Substitutions in a nanobody against probable cold shock protein A

Our target is a bacterial protein, probable cold shock protein A: MAQGIVKWFNSEKGFGFIEPEEGGADVIVHYTSIEGNGFRTLEENQRVEFDVVSGDRGLQARNVRLV

Our starting nanobody, numbered sequentially along its chain, is: QVQLQESGGGLVQAGGSLRLSCAASGNTSGISIMGWYRQAPGKERELVASIRTFGLTLYADSVKGRFTISRDNAKNTVYLQMNSLKPEDTAVYYCAALAKIRDPTTGRYLGEEDYWGQGTQVTVSS

Predicted complex (target, then binder):
Amino acid sequence: MAQGIVKWFNSEKGFGFIEPEEGGADVIVHYTSIEGNGFRTLEENQRVEFDVVSGDRGLQARNVRLV
Amino acid sequence: QVQLQESGGGLVQAGGSLRLSCAASGNTSGISIMGWYRQAPGKERELVASIRTFGLTLYADSVKGRFTISRDNAKNTVYLQMNSLKPEDTAVYYCAALAKIRDPTTGRYLGEEDYWGQGTQVTVSS
């Protein structure tokens, strides 16, 4: 379980990037990985908690939620 | 700044179909997501389906395979095709939109805001 700050998120395209608190590469977040019962979107500078998974295209966030 | 108008609700027998429409007007250029929520008596409002400007969709598990959301970008209108309706689908259905907001004086981006329609009743009888 990691924490980070939303660097940016494009609600129209449903993806963005999280800057991890611990440093390292930015982590991509897809709207389908955002927890909740709403539109599943993020805003710049929101603090989030998430799991990190390695994929073919780099680090991906899972189970993303606001803290 | 965004107005949402639902239509298409009504009474239908179980197994039947309805198609809801939601037309957006006003400052529609900033809309990033449109969709449908529903609220049955005594229950919390829940997202049913949403569609992003670029066509990505999201469905509640309870409606997958039965409901289809679609969008006509030229008309700023979304549709919810509801097939194989069950009594459990009985609720007030609300159109909702997420839209970008900006300071009217400076144009500075302030985030996104939810807008809501007034709701349309869907009643599914057994």

Every structure we discuss, and every gain, loss or tie in binding, is computed rather than measured.

If the binder takes on Glu112→Arg, its engagement with the target will likely be impaired. This CDR3 residue trades a hydrogen bond to the target's Ser11 for a salt bridge with its Glu43. The binder's Lys100 and Ile33 take over at Ser11, while its Leu98 leaves the target's Thr41. In this setting, the new charge pair apparently does not repay the rearrangement. The starting design remains our template, the best so far.

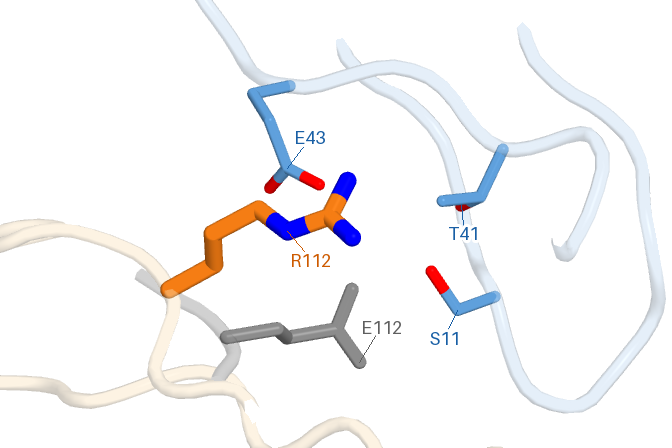
Glu112→Arg, with the old side chain gray, the new one orange, and target Ser11, Thr41 and Glu43 blue. Dashes in these pictures mark polar contacts in a single prediction; the description keeps to bonds found in a majority of the models.

Here's the takeaway for Gly35→Leu: predicted binding deteriorates sharply. This CDR1 glycine only grazes the target's Phe39. Leucine reaches the ring, but the binder's Ile33, Leu47 and Ser50 all lose it, although its Tyr37 gains hydrogen bonds. Glycine probably leaves room that the ring needs.

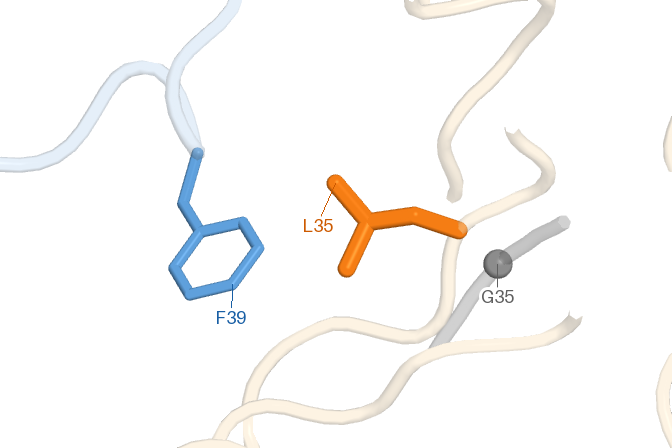
Gly35→Leu beside target Phe39.

Put simply, Arg52→Thr is predicted to make this binder stick more tightly. The long CDR2 arginine hydrogen-bonds to the target's backbone at Ser11, Phe39 and Arg40, whereas threonine bonds to it at Glu12. The binder's Tyr37 now bonds to the Phe39 backbone, its Thr53 bonds to Glu12, and its Leu56 meets the target's Lys13. A shorter side chain may let its neighbors settle in. This becomes the template.

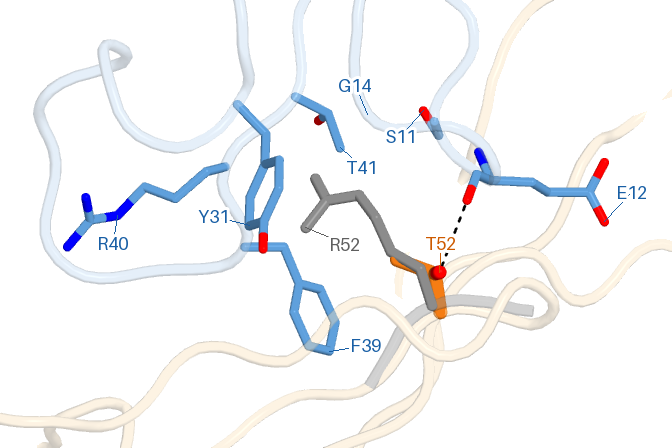
Arg52→Thr among target Ser11, Glu12, Phe39 and Arg40.

With Ser50→Asp, Thr53→Ile and Ala97→Ile, engagement will likely be severely impaired. No reliable complex emerges, so we can only reason from the template. There, the binder's Ser50 rests against the target's Phe39, Ala97 brushes that ring, and Thr53 bonds to the target's Glu12. Placing a charge by the ring, crowding it or removing the threonine hydroxyl could each be costly.

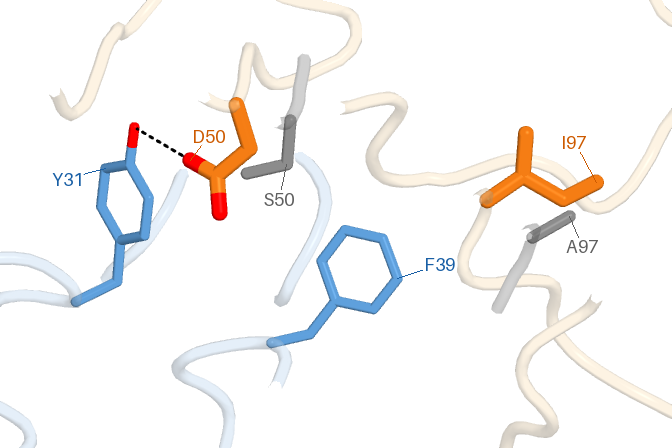
Ser50→Asp and Ala97→Ile with target Tyr31 and Phe39.

The takeaway for Ser32→Ala, Ser50→Asp and Thr57→Tyr is that computed binding deteriorates greatly. The original residues meet the target's Glu12, Phe39 and Tyr31, respectively, but the variant's placement is uncertain. Aspartate at 50 is shared with the previous step, which makes it a suspect, though neither step isolates it.

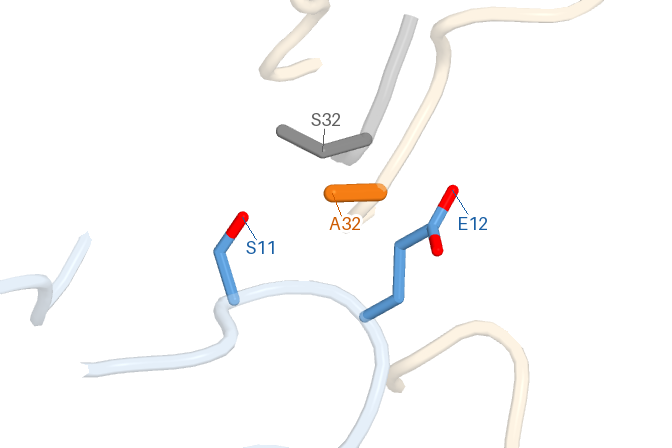
Ser32→Ala near target Ser11 and Glu12.

Put simply, Ile33→Lys, Leu58→Met and Ala96→Leu are expected to make the binder stick far less tightly. In the template, Ile33 and Ala96 flank the target's Phe39, and Leu58 lies against its Tyr31 and Arg40. We have no trustworthy new contacts, but charge and bulk could plausibly spoil the nonpolar pocket around Phe39.

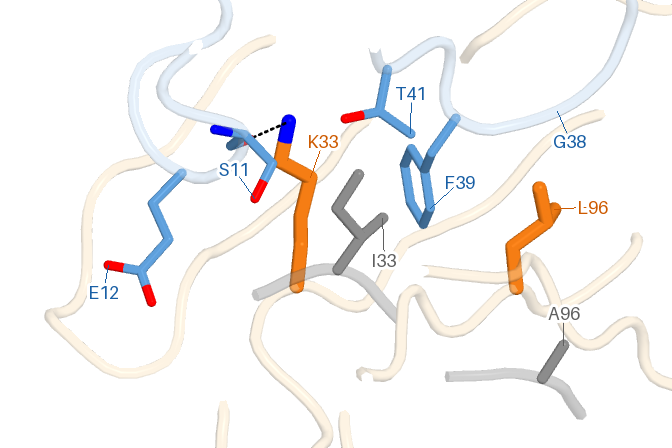
Ile33→Lys and Ala96→Leu around target Gly38, Phe39 and Thr41.

If the binder takes on Ile31→Tyr, Ser50→Phe and Leu58→Trp, its engagement will likely be much weaker. The new tyrosine finds no stable partner. Both other rings lie against the target's Tyr31 and Arg40, and Phe50 also meets its Phe39, while the binder's Leu98 loses the target's Thr41. Large rings can add contact and still, perhaps through crowding, fit less well.

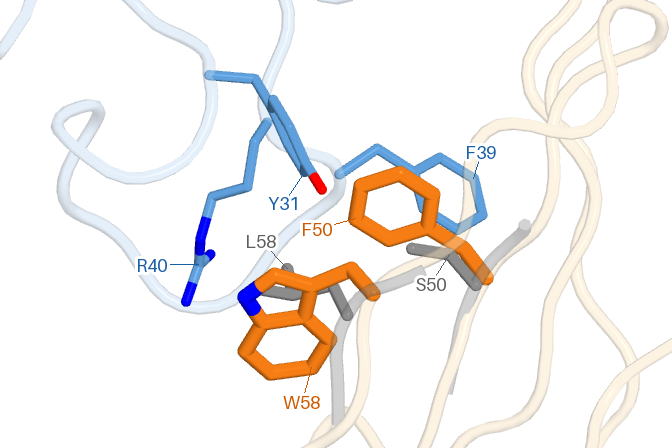
Ser50→Phe and Leu58→Trp with target Tyr31, Phe39 and Arg40.

Here's the takeaway for Thr52→Tyr, Leu56→Asp, Thr57→Met and Gly111→Lys: modelled binding falls steeply. Tyr52 bonds to the target's backbone at Arg40 instead of Glu12, and the binder's Thr53 loses its Glu12 bond too. Asp56 gives up the target's Lys13, while positions 57 and 111 contact much as before. Several contacts that arrived with Thr52 are thus undone, which may explain the drop.

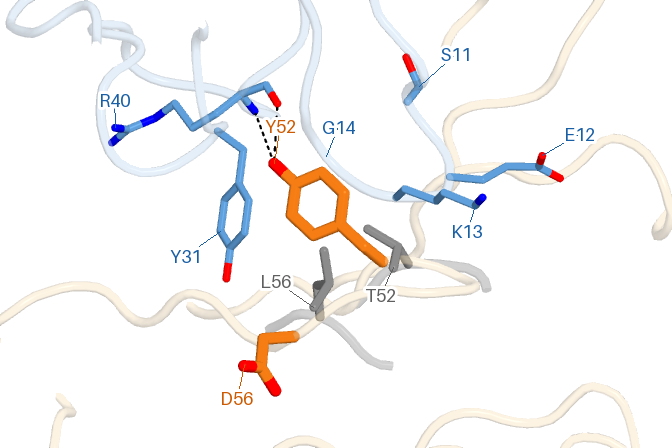
Thr52→Tyr and Leu56→Asp among target Glu12, Lys13, Tyr31 and Arg40.

In plain terms, Gly35→Phe, Leu56→Phe, Thr57→Trp and Leu98→Ile are predicted to loosen the binder's hold greatly. In the template, positions 35 and 98 border the target's Phe39, and 56 and 57 meet its Tyr31. The variant cannot be placed reliably. Filling the space at 35 echoes the earlier leucine, but any of these substitutions could contribute.

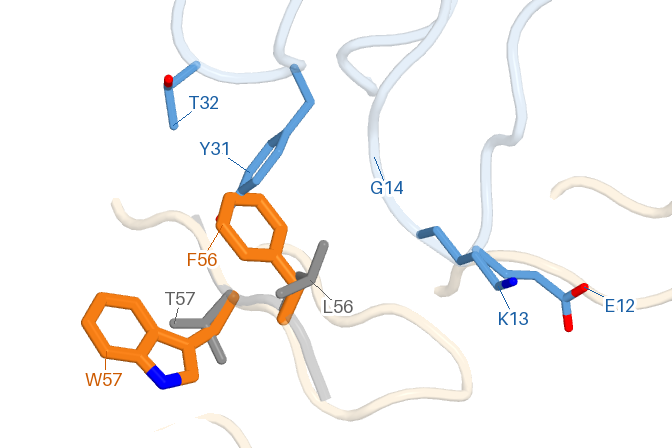
Leu56→Phe and Thr57→Trp, laid onto the template's pose, near target Lys13 and Tyr31.

If the binder takes on Leu58→Ile, Lys100→Glu and Glu112→Arg, its engagement will likely be enhanced. Ile58 keeps leucine's contacts with the target's Tyr31 and Arg40. Position 100 surrenders its salt bridge with the target's Glu12, while Arg112 forms one with its Glu43. Remember that Arg112 alone is unfavorable in the starting design. Reversing both CDR3 charges may balance the loop better, though Ile58 or the inherited Thr52 could also matter. All three substitutions enter the template.

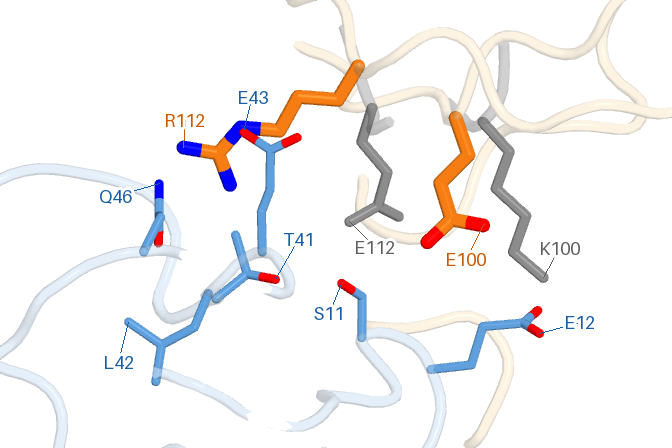
Glu112→Arg and Lys100→Glu with target Ser11, Glu12 and Glu43.

For Thr52→Phe, Leu98→Tyr and Asp114→Glu, the takeaway is a large loss of predicted binding. The template's Thr52 bonds to the target's Glu12 backbone, Leu98 covers the target's Phe39 and Thr41, and Asp114 has no lasting partner. The new arrangement is unresolved, but phenylalanine cannot supply threonine's hydroxyl, and tyrosine may be too large at 98.

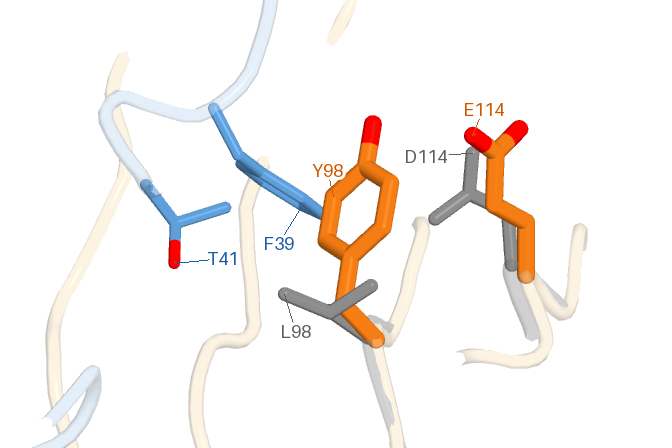
Leu98→Tyr and Asp114→Glu, laid onto the template's pose, beside target Phe39 and Thr41.

Put simply, Leu56→Val, Thr57→Phe and Ile58→Leu are expected to make the binder stick less tightly. All three positions keep their partners around the target's Tyr31, including the hydrogen bond from 57, which uses the binder's backbone. The binder's Thr53 stops resting against the target's Glu12, but otherwise the contacts explain little.

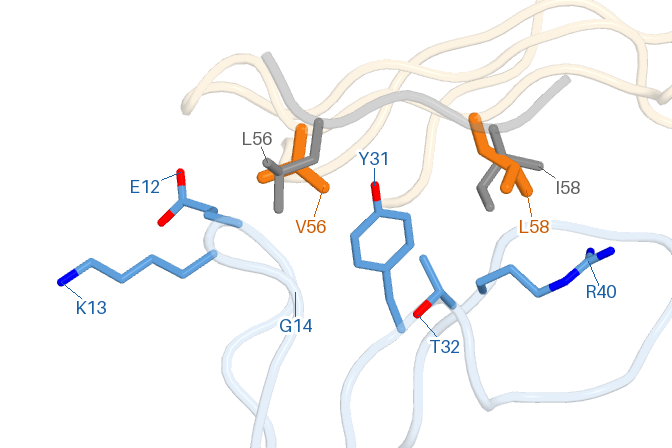
Leu56→Val and Ile58→Leu with target Lys13, Tyr31 and Arg40.

With Phe54→Leu, Ile58→Leu, Tyr109→Leu and Arg112→Ser, engagement will likely suffer badly. The CDR2 positions keep their partners, so the visible loss is at the target's Glu43. Its hydrogen bond from Tyr109 disappears, and its salt bridge with Arg112 gives way to a serine hydrogen bond. A new salt bridge from the binder's Arg108 to the target's Glu44 apparently cannot compensate.

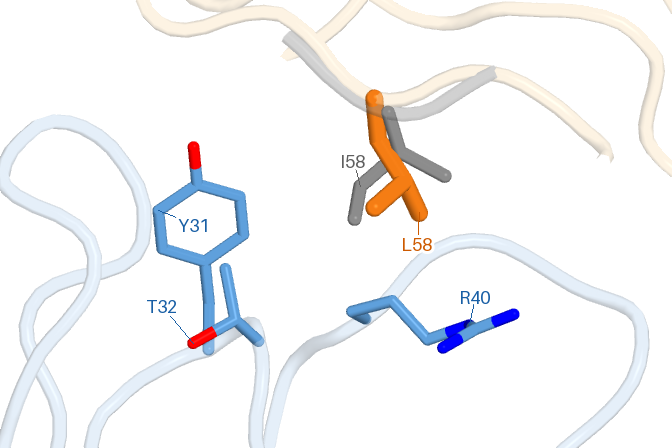
Ile58→Leu beside target Tyr31, Thr32 and Arg40.

Here's the takeaway for Ser32→Thr: predicted binding holds about steady. Serine only skims the target's Ser11 and Glu12, and threonine, with its extra methyl group, settles against Glu12. The binder's Leu98 meanwhile loses the target's Thr41, perhaps cancelling the gain. The template keeps serine.

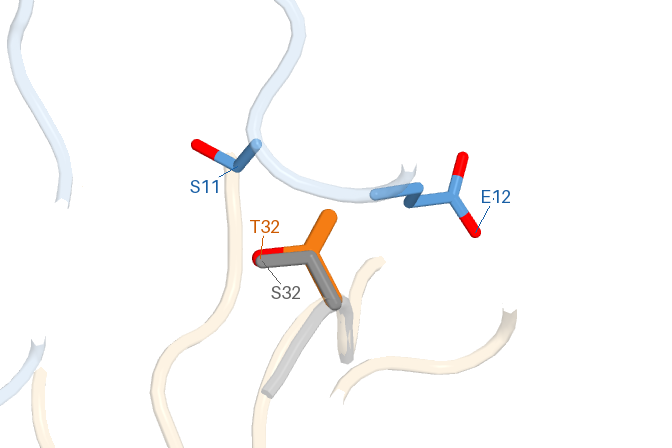
Ser32→Thr near target Ser11 and Glu12.

Quite simply, Ser50→Asp alone is predicted to make the binder stick far less tightly. Aspartate still touches the target's Phe39, but the binder's framework Leu47 loses both that ring and the neighboring Gly38. Burying a carboxylate against a nonpolar surface is probably expensive. This substitution could suffice to explain both earlier steps containing it, though that does not clear its companions.

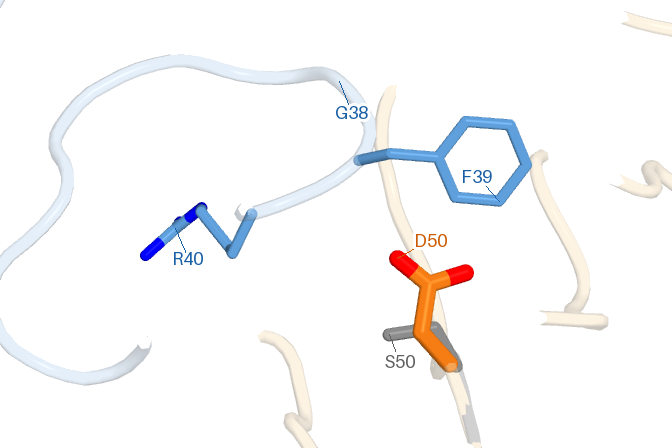
Ser50→Asp with target Gly38, Phe39 and Arg40.

If the binder takes on Ile33→Val, Ser50→Gly, Thr52→Ser and Gly111→Lys, its engagement will likely be greatly impaired. Val33 no longer reaches the target's Thr41, and Gly50 hardly meets its Phe39. Ser52 keeps threonine's contacts and Lys111 stays peripheral, but the binder's Tyr37 loses its bond to the Phe39 backbone, and its Ile58 leaves the target's Tyr31. Trimming the pocket's walls may leave it too loose.

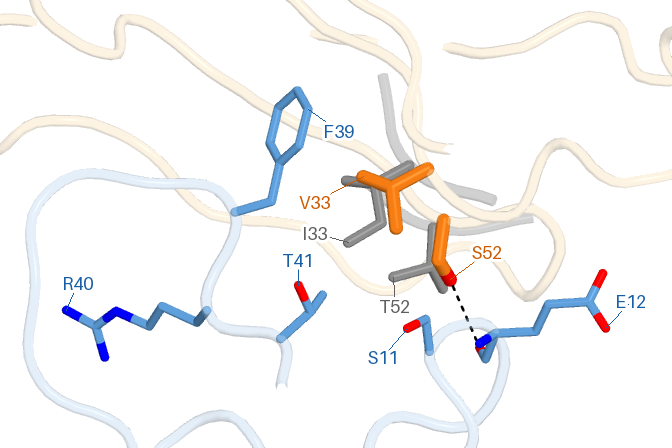
Ile33→Val and Thr52→Ser among target Glu12, Phe39 and Thr41.

The takeaway for Phe54→Trp, Leu98→Trp and Asp114→Phe is that computed binding deteriorates sharply. Trp54 stays on the target's Glu12 and Lys13, Trp98 extends to its Glu43, and Phe114 reaches its Phe39. Yet the whole binder shifts, and its Tyr109 loses the hydrogen bond to Glu43. The added bulk seems to push the partners out of register.

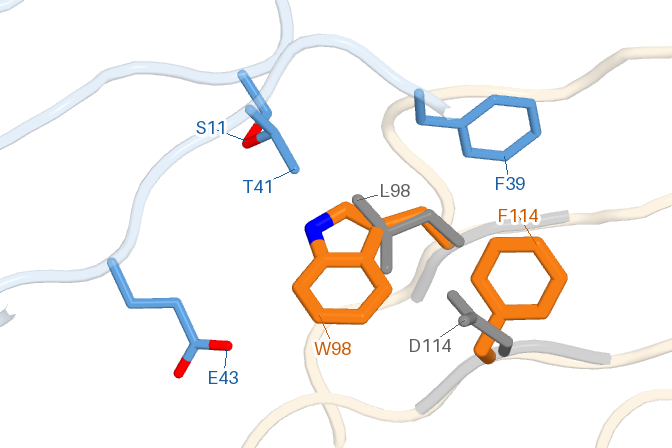
Leu98→Trp and Asp114→Phe with target Phe39, Thr41 and Glu43.

Put simply, Ser50→Thr, Thr52→Arg and Ala96→Leu are expected to weaken the binder's hold drastically. No dependable structure results. Positions 50 and 96 both line the template's pocket for the target's Phe39, and both grow, while 52 returns to the arginine we have already seen disfavored. We cannot separate these effects.

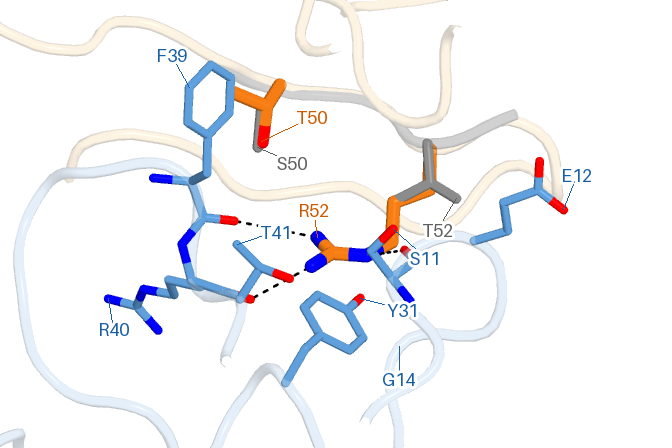
Thr52→Arg and Ser50→Thr among target Glu12, Tyr31, Phe39 and Arg40.

If the binder takes on Ser32→Thr, Ala99→Leu, Ile101→Arg and Gly111→Thr, its engagement will likely be enhanced. Thr32 leans on the target's Glu12, as it does in the neutral single substitution, and none of the new CDR3 residues touches the target consistently. Instead, the binder's unchanged Arg102 gains a salt bridge with the target's Glu44, while Tyr109 loses its hydrogen bond to the target's Glu43. The benefit may be indirect, through the loop's shape or charge. All four substitutions are kept.

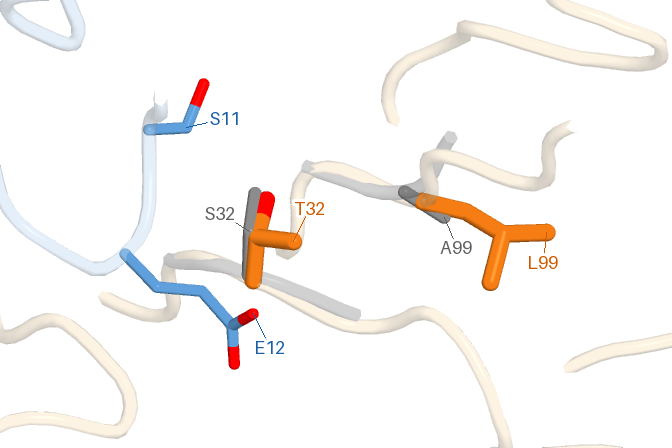
Ser32→Thr and Ala99→Leu with target Ser11 and Glu12.

That gives us the best design overall, confidently modelled and predicted to bind far better than the start. It carries Ser32→Thr, Arg52→Thr, Leu58→Ile, Ala99→Leu, Lys100→Glu, Ile101→Arg, Gly111→Thr and Glu112→Arg.

Its sequence is: QVQLQESGGGLVQAGGSLRLSCAASGNTSGITIMGWYRQAPGKERELVASITTFGLTIYADSVKGRFTISRDNAKNTVYLQMNSLKPEDTAVYYCAALLERRDPTTGRYLTREDYWGQGTQVTVSS

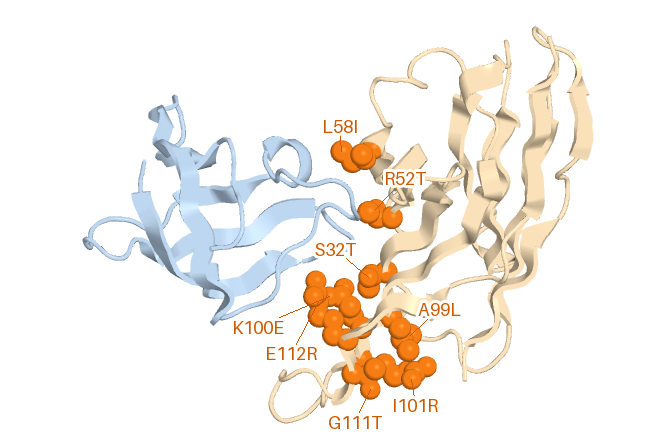
The whole final complex, with the target pale blue, the binder pale orange, and side chains that differ from the start as orange spheres.

So what does this target want? The predictions favor a snug, uncharged pocket for its Phe39, built from the binder's Ile33, Tyr37, Leu47, Ser50, Ala96 and Leu98, with Gly35 leaving room. In CDR2, they favor compact hydrogen-bonding threonines at 52 and 53 facing the target's Glu12. Nonpolar Phe54, Leu56 and Ile58 cover the target's surface from Glu12 and Lys13 to Tyr31 and Arg40, and the binder's backbone at 57 bonds to that tyrosine. In CDR3, they favor arginines at 112 and 102 opposite the target's Glu43 and Glu44, although Arg112 is favored only in designs that also carry Thr52, Ile58 and Glu100.

As for what to avoid, the clearest predicted penalties come from bulk at binder position 35, negative charge at 50 and the long arginine at 52. The combined substitutions also argue, less directly, against shrinking the pocket's side chains, crowding the interface with larger aromatic rings, or giving up the salt bridge to the target's Glu43.